The target is indole-3-glycerol phosphate synthase (trpC) from Aeropyrum pernix.

Target sequence, whose residues take no prefix: MRDSFLQKAIASAKDRTSLLEEIAGNCSPKPGRPSLSSSIREWVYRVGGAVIAEYKRCSPSAGAISTLDPVSYVQATRDASAAYSVLTEPNWFCGSIELIPYFARYKPVLAKDFIVSETQIRIAACMGASAALLIMEALTPRELQELAAAASRYGVEVLVETPDASHAVEASRLAPGSIIGVNSRDLKTLRVDYEAMLREVSKAREQLPGEVILVAESGIDSPDKALKAFKAGAQAILVGTAFMKNPQLREKILAELLQIP

Starting antibody Fv, numbered sequentially along its heavy (H:) and light (L:) chains: VH: EVQLVQSGAEVKKPGESLKISCKGSGYSFTSYWIEWVRQMPGKGLEWMGEIDPSDSYTKYEKNFKGQVTISADKSISTAYLQWSSLKASDTAMYYCARETYWDLSPKYAFDIWGQGTLVTVSS VL: EIVLTQSPGTLSLSPGERATLSCRSSQSLVHDDSNTYLHWYQQKPGQAPRLLIYKVSNRDSGIPDRFSGSGSGTDFTLTISRLEPEDFAVYYCMQGTDYPLTFGGGTKVEIK

The predicted pose of the binder on its target:
Amino acid sequence: MRDSFLQKAIASAKDRTSLLEEIAGNCSPKPGRPSLSSSIREWVYRVGGAVIAEYKRCSPSAGAISTLDPVSYVQATRDASAAYSVLTEPNWFCGSIELIPYFARYKPVLAKDFIVSETQIRIAACMGASAALLIMEALTPRELQELAAAASRYGVEVLVETPDASHAVEASRLAPGSIIGVNSRDLKTLRVDYEAMLREVSKAREQLPGEVILVAESGIDSPDKALKAFKAGAQAILVGTAFMKNPQLREKILAELLQIP
Amino acid sequence: EVQLVQSGAEVKKPGESLKISCKGSGYSFTSYWIEWVRQMPGKGLEWMGEIDPSDSYTKYEKNFKGQVTISADKSISTAYLQWSSLKASDTAMYYCARETYWDLSPKYAFDIWGQGTLVTVSS
Amino acid sequence: EIVLTQSPGTLSLSPGERATLSCRSSQSLVHDDSNTYLHWYQQKPGQAPRLLIYKVSNRDSGIPDRFSGSGSGTDFTLTISRLEPEDFAVYYCMQGTDYPLTFGGGTKVEIK
């Protein structure tokens, strides 16, 4: 019962891919897309951490989160954000692939969806995305490897979302060069386990080469939680609902980072 | 008549292994999660962890991770809590409970509880 | 970890009196889905816990209407409008919003 959302989302993504193949035709990835990893590293060098601001109008649990339009969201967040995460899933997150260009003109964009085919990756890149999300729990090891290889062919970086340190290490082996996310939200129960996420980020940091970028995901709704995630070894945090409800939270996090020597 | 029936009381010595059981009946066992709760003598309730019997996915509270093993055999509608080496501090009442999730509006509450299994570990 | 603090530790009352039990959370229990997964359980001596109230204010099937729950965010209350002899027990709040799942320390309702 609990895993029915993920199963429904995967099935929906497969159906949507068939339609996308018909509509998008032979579009080519947009040239000159900035690097997500390079932007994260630049922010880490300058201020000790990077923020990925997520644009998410709805979620399956909350329904409508905000009516804030893309332009207003960017205006409130771009000066302090390393990148944008843009939901493209239309049924539960009220997202669209057409949202990508509004963000990509300002910052690297992570296309956030239930990605099950290389067509989704190619089309996201056609719209200007710099990276694509792969959910390790939604893919077999072979599927993860194949999609990561496809992303590389399209010049698209990959963020692999994982539940813990052992999966983070495995993801790095299966998809070399990818950005690795540790998600504090359990995809089966939808509960957040923030303290466990901190421990798993720390463990992953110890086991992974220093050049591997770690991203802490979900449950970060305060400057204190953001700072703890960076101290645990994350180079970036990904914040959605909290930013949609209070875009100025990003500036509060930056202020806290600048106060740490 | 939805119920969880646990195995009987156990008296053990430190260092011994133990596996206690929780059998579900009257409902679709794989449609609900099984929770384990410890109650030390004279104390409150402590969540230990949970299992999805459909695929054996588990989640542990941090202090119990590595100290116990939670498992299930869905073919006989039974969940298990297991120690490889008991300590005197494991003396407690252990409950299994069902988590109400499967309806259209998730509750995340423990609606059916087993009767408890008393584990006594003495040197 | 979300800490649930119950007060009072012990409530000494007579049958027919109103009981008011408090549960305070160290952080908001509102889930992203807008539900608040704060639950109340009753445990009588020598027995397993029993679900009384789920999601703040919803009585479980078969629970008498003298039991009611209220609250929001971080402050929650269980009320027993008129204590019956069978209501003298320990009452626990529990949160199911975030991992780890946590219980309050309990409030013992005992006969005066």

Every structure and change in binding described here is a computed prediction, with no measurement behind it.

How would you rate H:Glu99Gly, H:Pro106Gly and L:Asp98Glu together for predicted affinity: positive, negative or null?

Result: Null, most likely. Neither this design nor the starting antibody can be placed reliably on the target. The start remains the parent, the best design so far and the basis for the next.

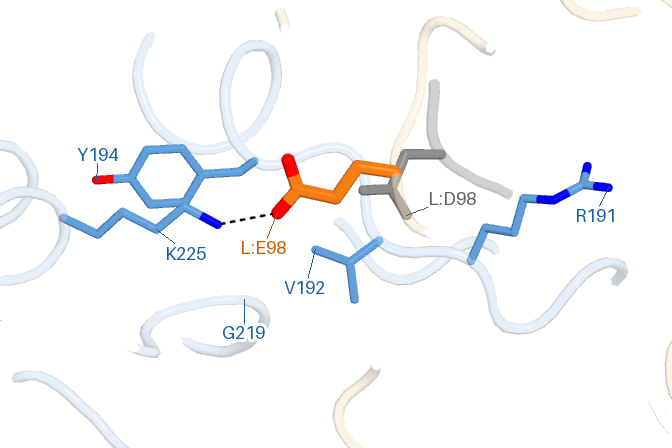
L:Asp98Glu, with the old side chain gray, the new one orange, and target residues including Arg191 and Val192 blue. Here and below, any dashes link polar atoms that lie close in one sampled model; some don't hold up in repeat predictions, and the text doesn't count them.

Should you expect H:Glu99Gly, L:Ser34Glu and L:Asp98Glu to boost binding?

Result: No, expect no change. There is still no dependable binding geometry to interpret, and the parent stays.

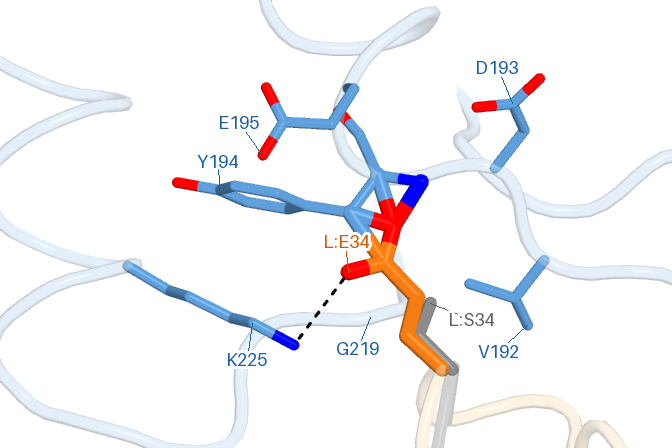
L:Ser34Glu near target Val192, Asp193 and Tyr194, with the old binder overlaid on the new pose.

Is the variant with H:Ser54Asp and L:His31Phe predicted to bind more strongly?

Result: Yes, it appears to bind far more strongly, and it becomes the parent. A defined complex emerges, with H:Asp54 against target Met1 and L:Phe31, in CDR-L1, grazing Arg185, Leu190, Val192 and Lys245. The less polar ring may suit these partly aliphatic neighbors, but either substitution could be responsible.

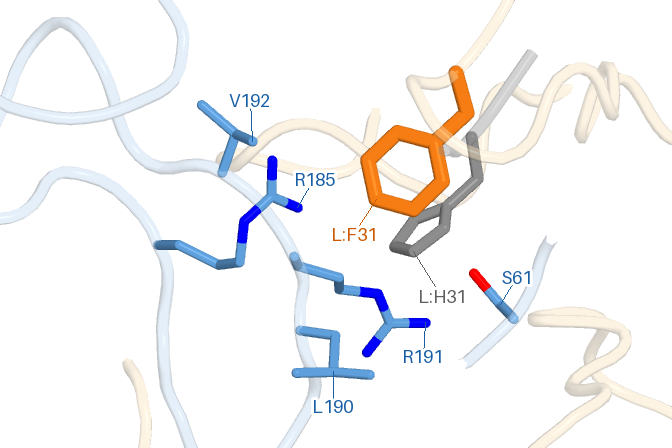
L:His31Phe with target Arg185, Leu190 and Val192.

Is H:Glu99Gly with L:Asp98His positive, negative or null for predicted affinity?

Result: Probably negative, so the parent stays. H:Glu99 forms a salt bridge with target Arg191 in the parent, while L:Asp98 only brushes Val192. Losing that bridge may hurt, but the new placement is too uncertain to tell.

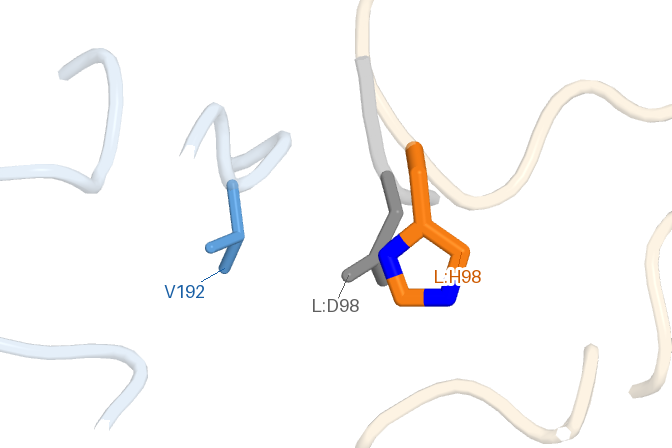
L:Asp98His with target Val192.

Should you expect a boost from H:Glu99Gly and L:Asp98His when L:Thr97Tyr joins them?

Result: Yes, a boost is likely, and all three carry forward. In CDR-L3, L:Tyr97 keeps threonine's backbone hydrogen bond with target Val192, lies against Arg191 and Val192, and hydrogen-bonds to Arg185. H:Gly99 gives up the salt bridge, and L:His98 remains marginal. Only the tyrosine distinguishes this design from the previous one, which suggests that its broad ring and far-reaching hydroxyl supply the gain.

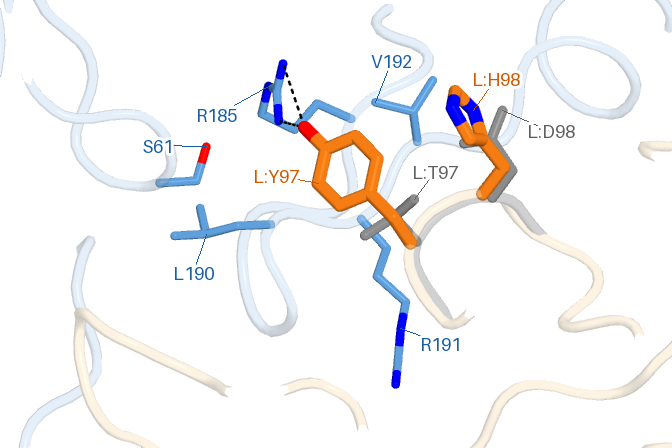
L:Thr97Tyr and L:Asp98His with target Arg185, Arg191 and Val192.

Is the variant with H:Ser56Asp, L:Asp32Pro and L:Asp33Glu predicted to bind more strongly?

Result: No, it appears comparable and is set aside. L:Pro32 gains contact with target Thr241, Ala242 and Lys245, and the longer L:Glu33 forms salt bridges with Lys56 and Arg185. H:Asp56 stays unengaged. Lost packing elsewhere, including H:Leu104 against Phe5, may offset the gains.

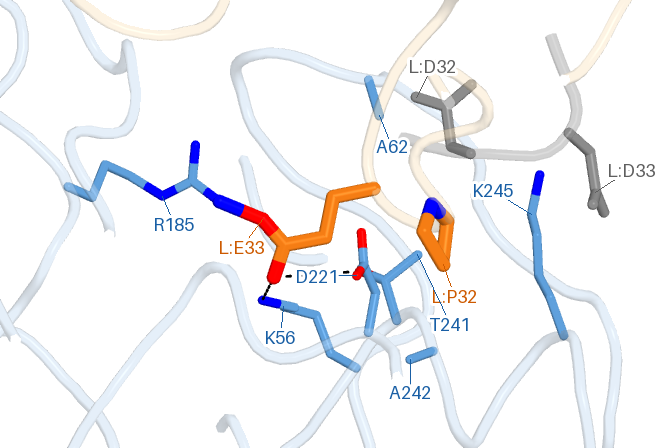
L:Asp33Glu and L:Asp32Pro near target Lys56, Arg185 and Thr241, with the old binder overlaid on the new pose.

How would you rate L:Gly96Tyr with L:Tyr97Ile for predicted affinity?

Result: Negative, most likely, and the parent stays. L:Tyr96 adds packing and a hydrogen bond to target Arg191. L:Ile97 keeps the backbone bond but loses the Arg185 hydrogen bond and the packing against Val192. A neighboring tyrosine seems a poor replacement for L:Tyr97, though replacing glycine could carry its own cost.

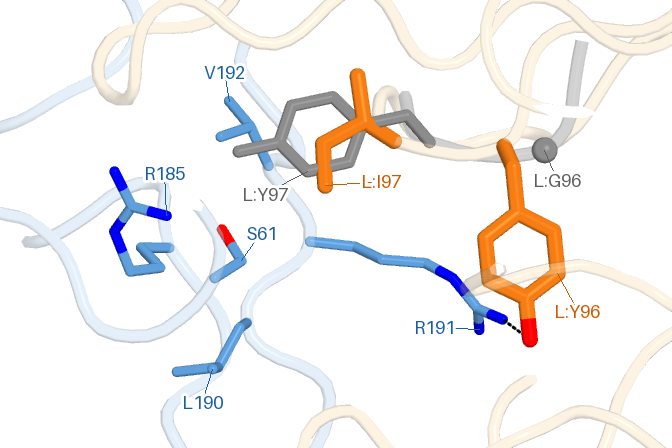
L:Tyr97Ile and L:Gly96Tyr with target Arg185, Arg191 and Val192.

Should you expect L:Ser28Glu, L:Asp33Glu and L:Ser34Gly to boost binding?

Result: No, expect no change, and the parent stands. Where aspartate makes only glancing contacts, L:Glu33 hydrogen-bonds to target Ser59 and Ser61 and pairs with Arg185. L:Glu28 and L:Gly34 merely skim the surface. The new polar bonds may only repay the cost of shedding water.

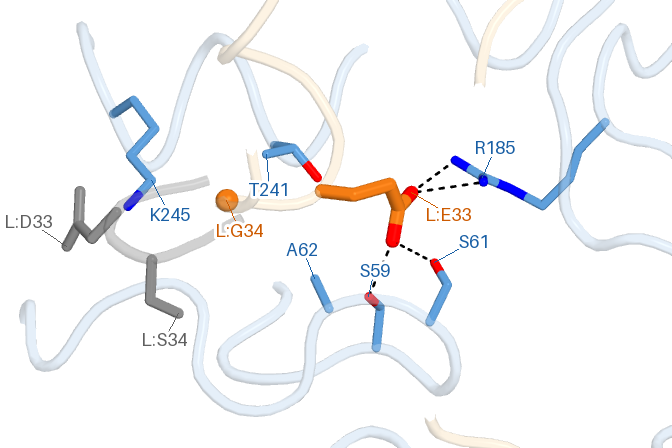
L:Asp33Glu and L:Ser34Gly near target Ser59, Ser61 and Arg185, with the old binder overlaid on the new pose.

Is the variant with H:Lys107Glu and L:Phe31His predicted to bind more strongly?

Result: No, it appears comparable and is not kept. Both rings touch the target only lightly, and neither H:Lys107 nor H:Glu107 has a steady partner. L:Asp32 gains a salt bridge with target Lys56 while L:Tyr97 loses its backbone bond to Val192, perhaps an even trade.

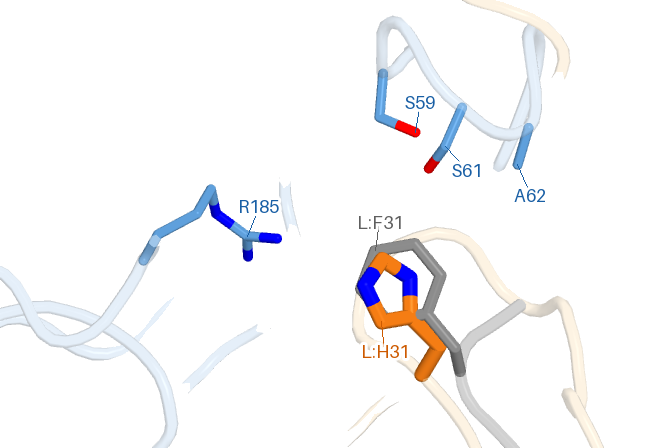
L:Phe31His with target Ser61 and Arg185.

Are H:Ser31Asp, H:Leu104Glu, L:Asp33Glu and L:Ser34Gly together positive, negative or null for predicted affinity?

Result: Positive, most likely, giving a new parent. L:Glu33 again engages target Ser59, Ser61 and Arg185, while H:Asp31 and L:Gly34 remain peripheral. In CDR-H3, H:Glu104 loses leucine's contacts with Phe5 and Trp92, and H:Trp102 settles against Phe5 and Leu190. The light-chain pair brings no gain alongside L:Ser28Glu, so the heavy-chain substitutions may matter, but neither is isolated.

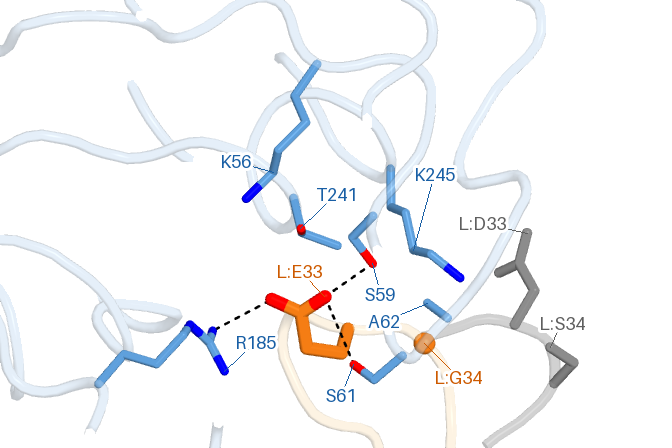
L:Asp33Glu and L:Ser34Gly near target Ser59, Ser61 and Arg185, with the old binder overlaid on the new pose.

Should you expect H:Glu104Ser, H:Lys107Glu, L:Val30Glu, L:Phe31Tyr and L:Asn35Tyr to boost binding?

Result: Yes, a boost is likely, and all five are kept. Previously unengaged positions now reach the target: L:Tyr31 rests against Asp221, Lys245 and Asn246, and the L:Glu30 backbone bonds to Lys245. The hydrogen bonds from H:Lys107 and L:Asn35 to Ser61 disappear, and H:Ser104 has no steady contact. The wider CDR-L1 footprint may explain the group's gain.

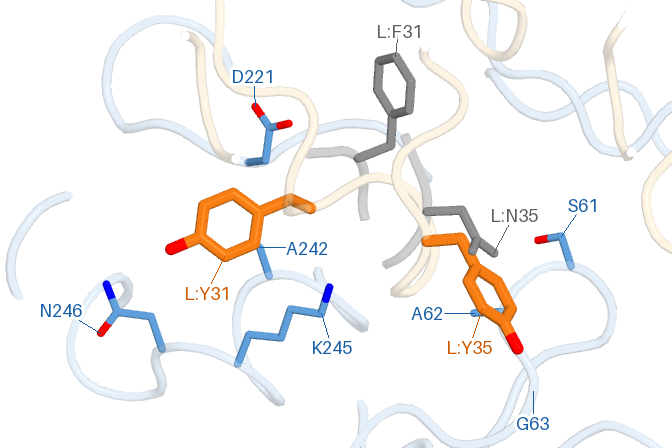
L:Phe31Tyr and L:Asn35Tyr with target Ser61, Asp221, Lys245 and Asn246.

Is the L:Tyr31Phe variant predicted to bind more strongly?

Result: No, it appears comparable, so tyrosine stays. Phenylalanine still leans on target Lys245 but loses Asp221 and Asn246. Because it is the only substitution, the hydroxyl looks dispensable in this parent.

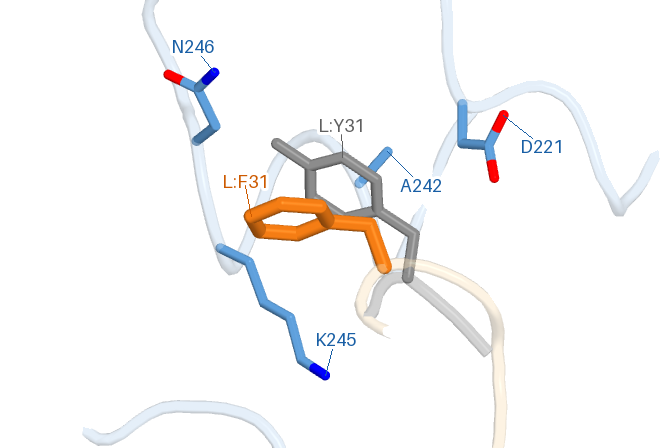
L:Tyr31Phe with target Asp221, Lys245 and Asn246.

How would you rate L:Gln27Ser with L:Tyr97Asp for predicted affinity?

Result: Negative, most likely, and both are dropped. The shorter L:Ser27 loses the hydrogen bond to target Lys225. L:Asp97 retains its backbone bond but neither bonds to Arg185 nor nestles against Val192. Negative charge near arginines apparently cannot replace tyrosine's reach, although either substitution may contribute.

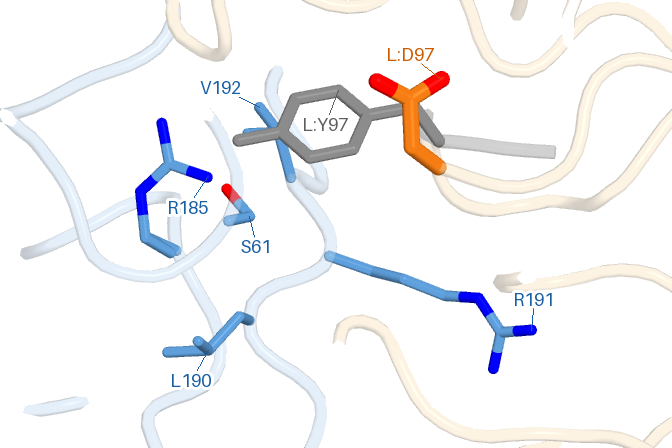
L:Tyr97Asp with target Arg185, Arg191 and Val192.

Should you expect H:Ser56Asp alone to boost binding?

Result: No, expect no change, and the parent stays. Neither residue at this CDR-H2 position engages the target steadily. Other heavy-chain residues gain hydrogen bonds to target Arg2, without evident benefit.

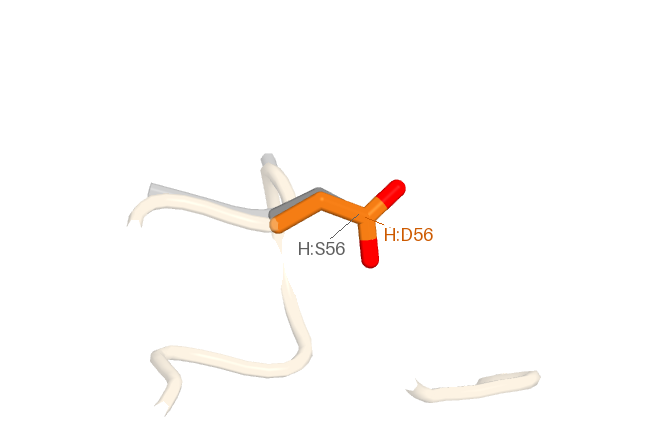
H:Ser56Asp, with no target residue close enough to draw.

Is the variant with L:Leu29Phe and L:Asp60Phe predicted to bind more strongly?

Result: Yes, it appears to bind more strongly and becomes the parent. These CDR-L1 and CDR-L2 positions lack steady target contacts before and after, and L:Glu33 loses its packing against target Arg185. The contacts do not explain the gain, though an effect on loop shape is possible.

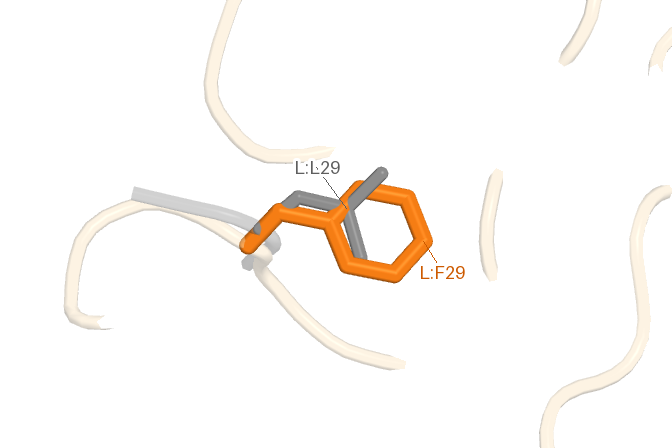
L:Leu29Phe, with no target residue close enough to draw.

Is H:Asp31Val positive, negative or null for predicted affinity?

Result: Null, most likely, so aspartate stays. This CDR-H1 position trades a faint contact with target Arg2 for packing against Met1. H:Asp54 gains a salt bridge to Arg2, but H:Tyr101 loses contact with it and the positive H:Lys74 draws near, so the effects may cancel.

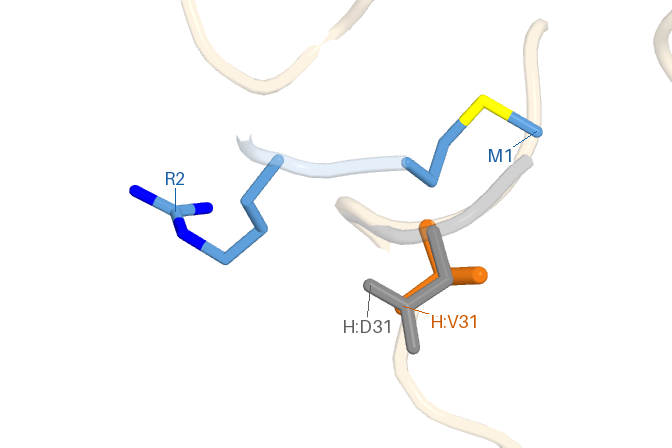
H:Asp31Val with target Met1 and Arg2.

Should you expect H:Ser56Asp, L:Ser26Glu and L:Tyr31His to boost binding?

Result: No, expect a large decline, and the parent stays. L:His31 hydrogen-bonds to target Ser61, abandoning tyrosine's contacts with Asp221, Ala242, Lys245 and Asn246, and L:Gln27 loses Lys225. Neither new acid has a steady target partner. Losing the tyrosine's patch is a plausible cause, since histidine is tolerated in an earlier parent whose phenylalanine makes little contact. H:Ser56Asp is neutral alone, but L:Ser26Glu could share the blame.

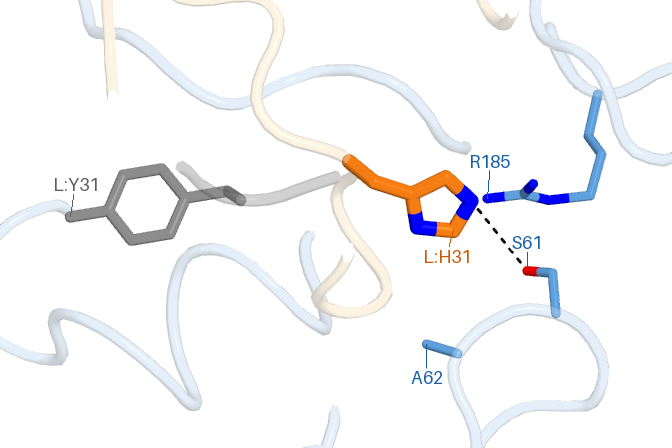
L:Tyr31His near target Ser61, Ala62 and Arg185, with the old binder overlaid on the new pose.

The best design overall is the one that adds L:Leu29Phe and L:Asp60Phe. It is predicted to bind far better than the start, with a confidently modelled interface.

Its sequence: VH: EVQLVQSGAEVKKPGESLKISCKGSGYSFTDYWIEWVRQMPGKGLEWMGEIDPDDSYTKYEKNFKGQVTISADKSISTAYLQWSSLKASDTAMYYCARGTYWDSSPEYAFDIWGQGTLVTVSS VL: EIVLTQSPGTLSLSPGERATLSCRSSQSFEYDEGYTYLHWYQQKPGQAPRLLIYKVSNRFSGIPDRFSGSGSGTDFTLTISRLEPEDFAVYYCMQGYHYPLTFGGGTKVEIK

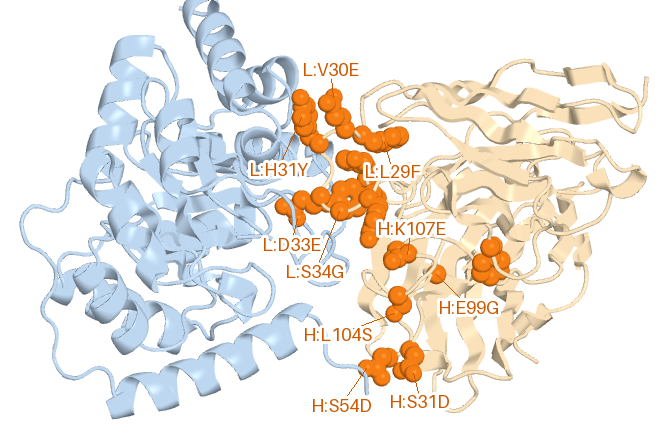
The final complex, with the target pale blue, the binder pale orange, and side chains that differ from the start as orange spheres.

The predictions favor a binder that grips the target loop from Arg185 to Asp193. Tyrosine is the best-supported choice at L:97, combining packing with a hydrogen bond to Arg185, while the backbones of L:Gly96, L:Tyr97 and L:Tyr99 bond to Arg191 or Val192. Unchanged heavy-chain residues supply complementary charges: H:Glu50 for Arg191, H:Asp52 and H:Asp55 for Lys188, and H:Lys59 for Asp186. The large aromatic H:Trp102 covers Phe5, Pro60 and Leu190.

In CDR-L1, the favored designs carry tyrosine or phenylalanine at L:31 against Lys245, glutamate at L:33 reaching Lys56 and Arg185, and glutamine at L:27 for Lys225. The predictions caution against isoleucine or aspartate at L:97, and against histidine at L:31 once the ring there is seated, though each is seen only alongside other substitutions. They also give little reason to chase extra bonds to target Arg2, or to assume that a new salt bridge will improve predicted binding.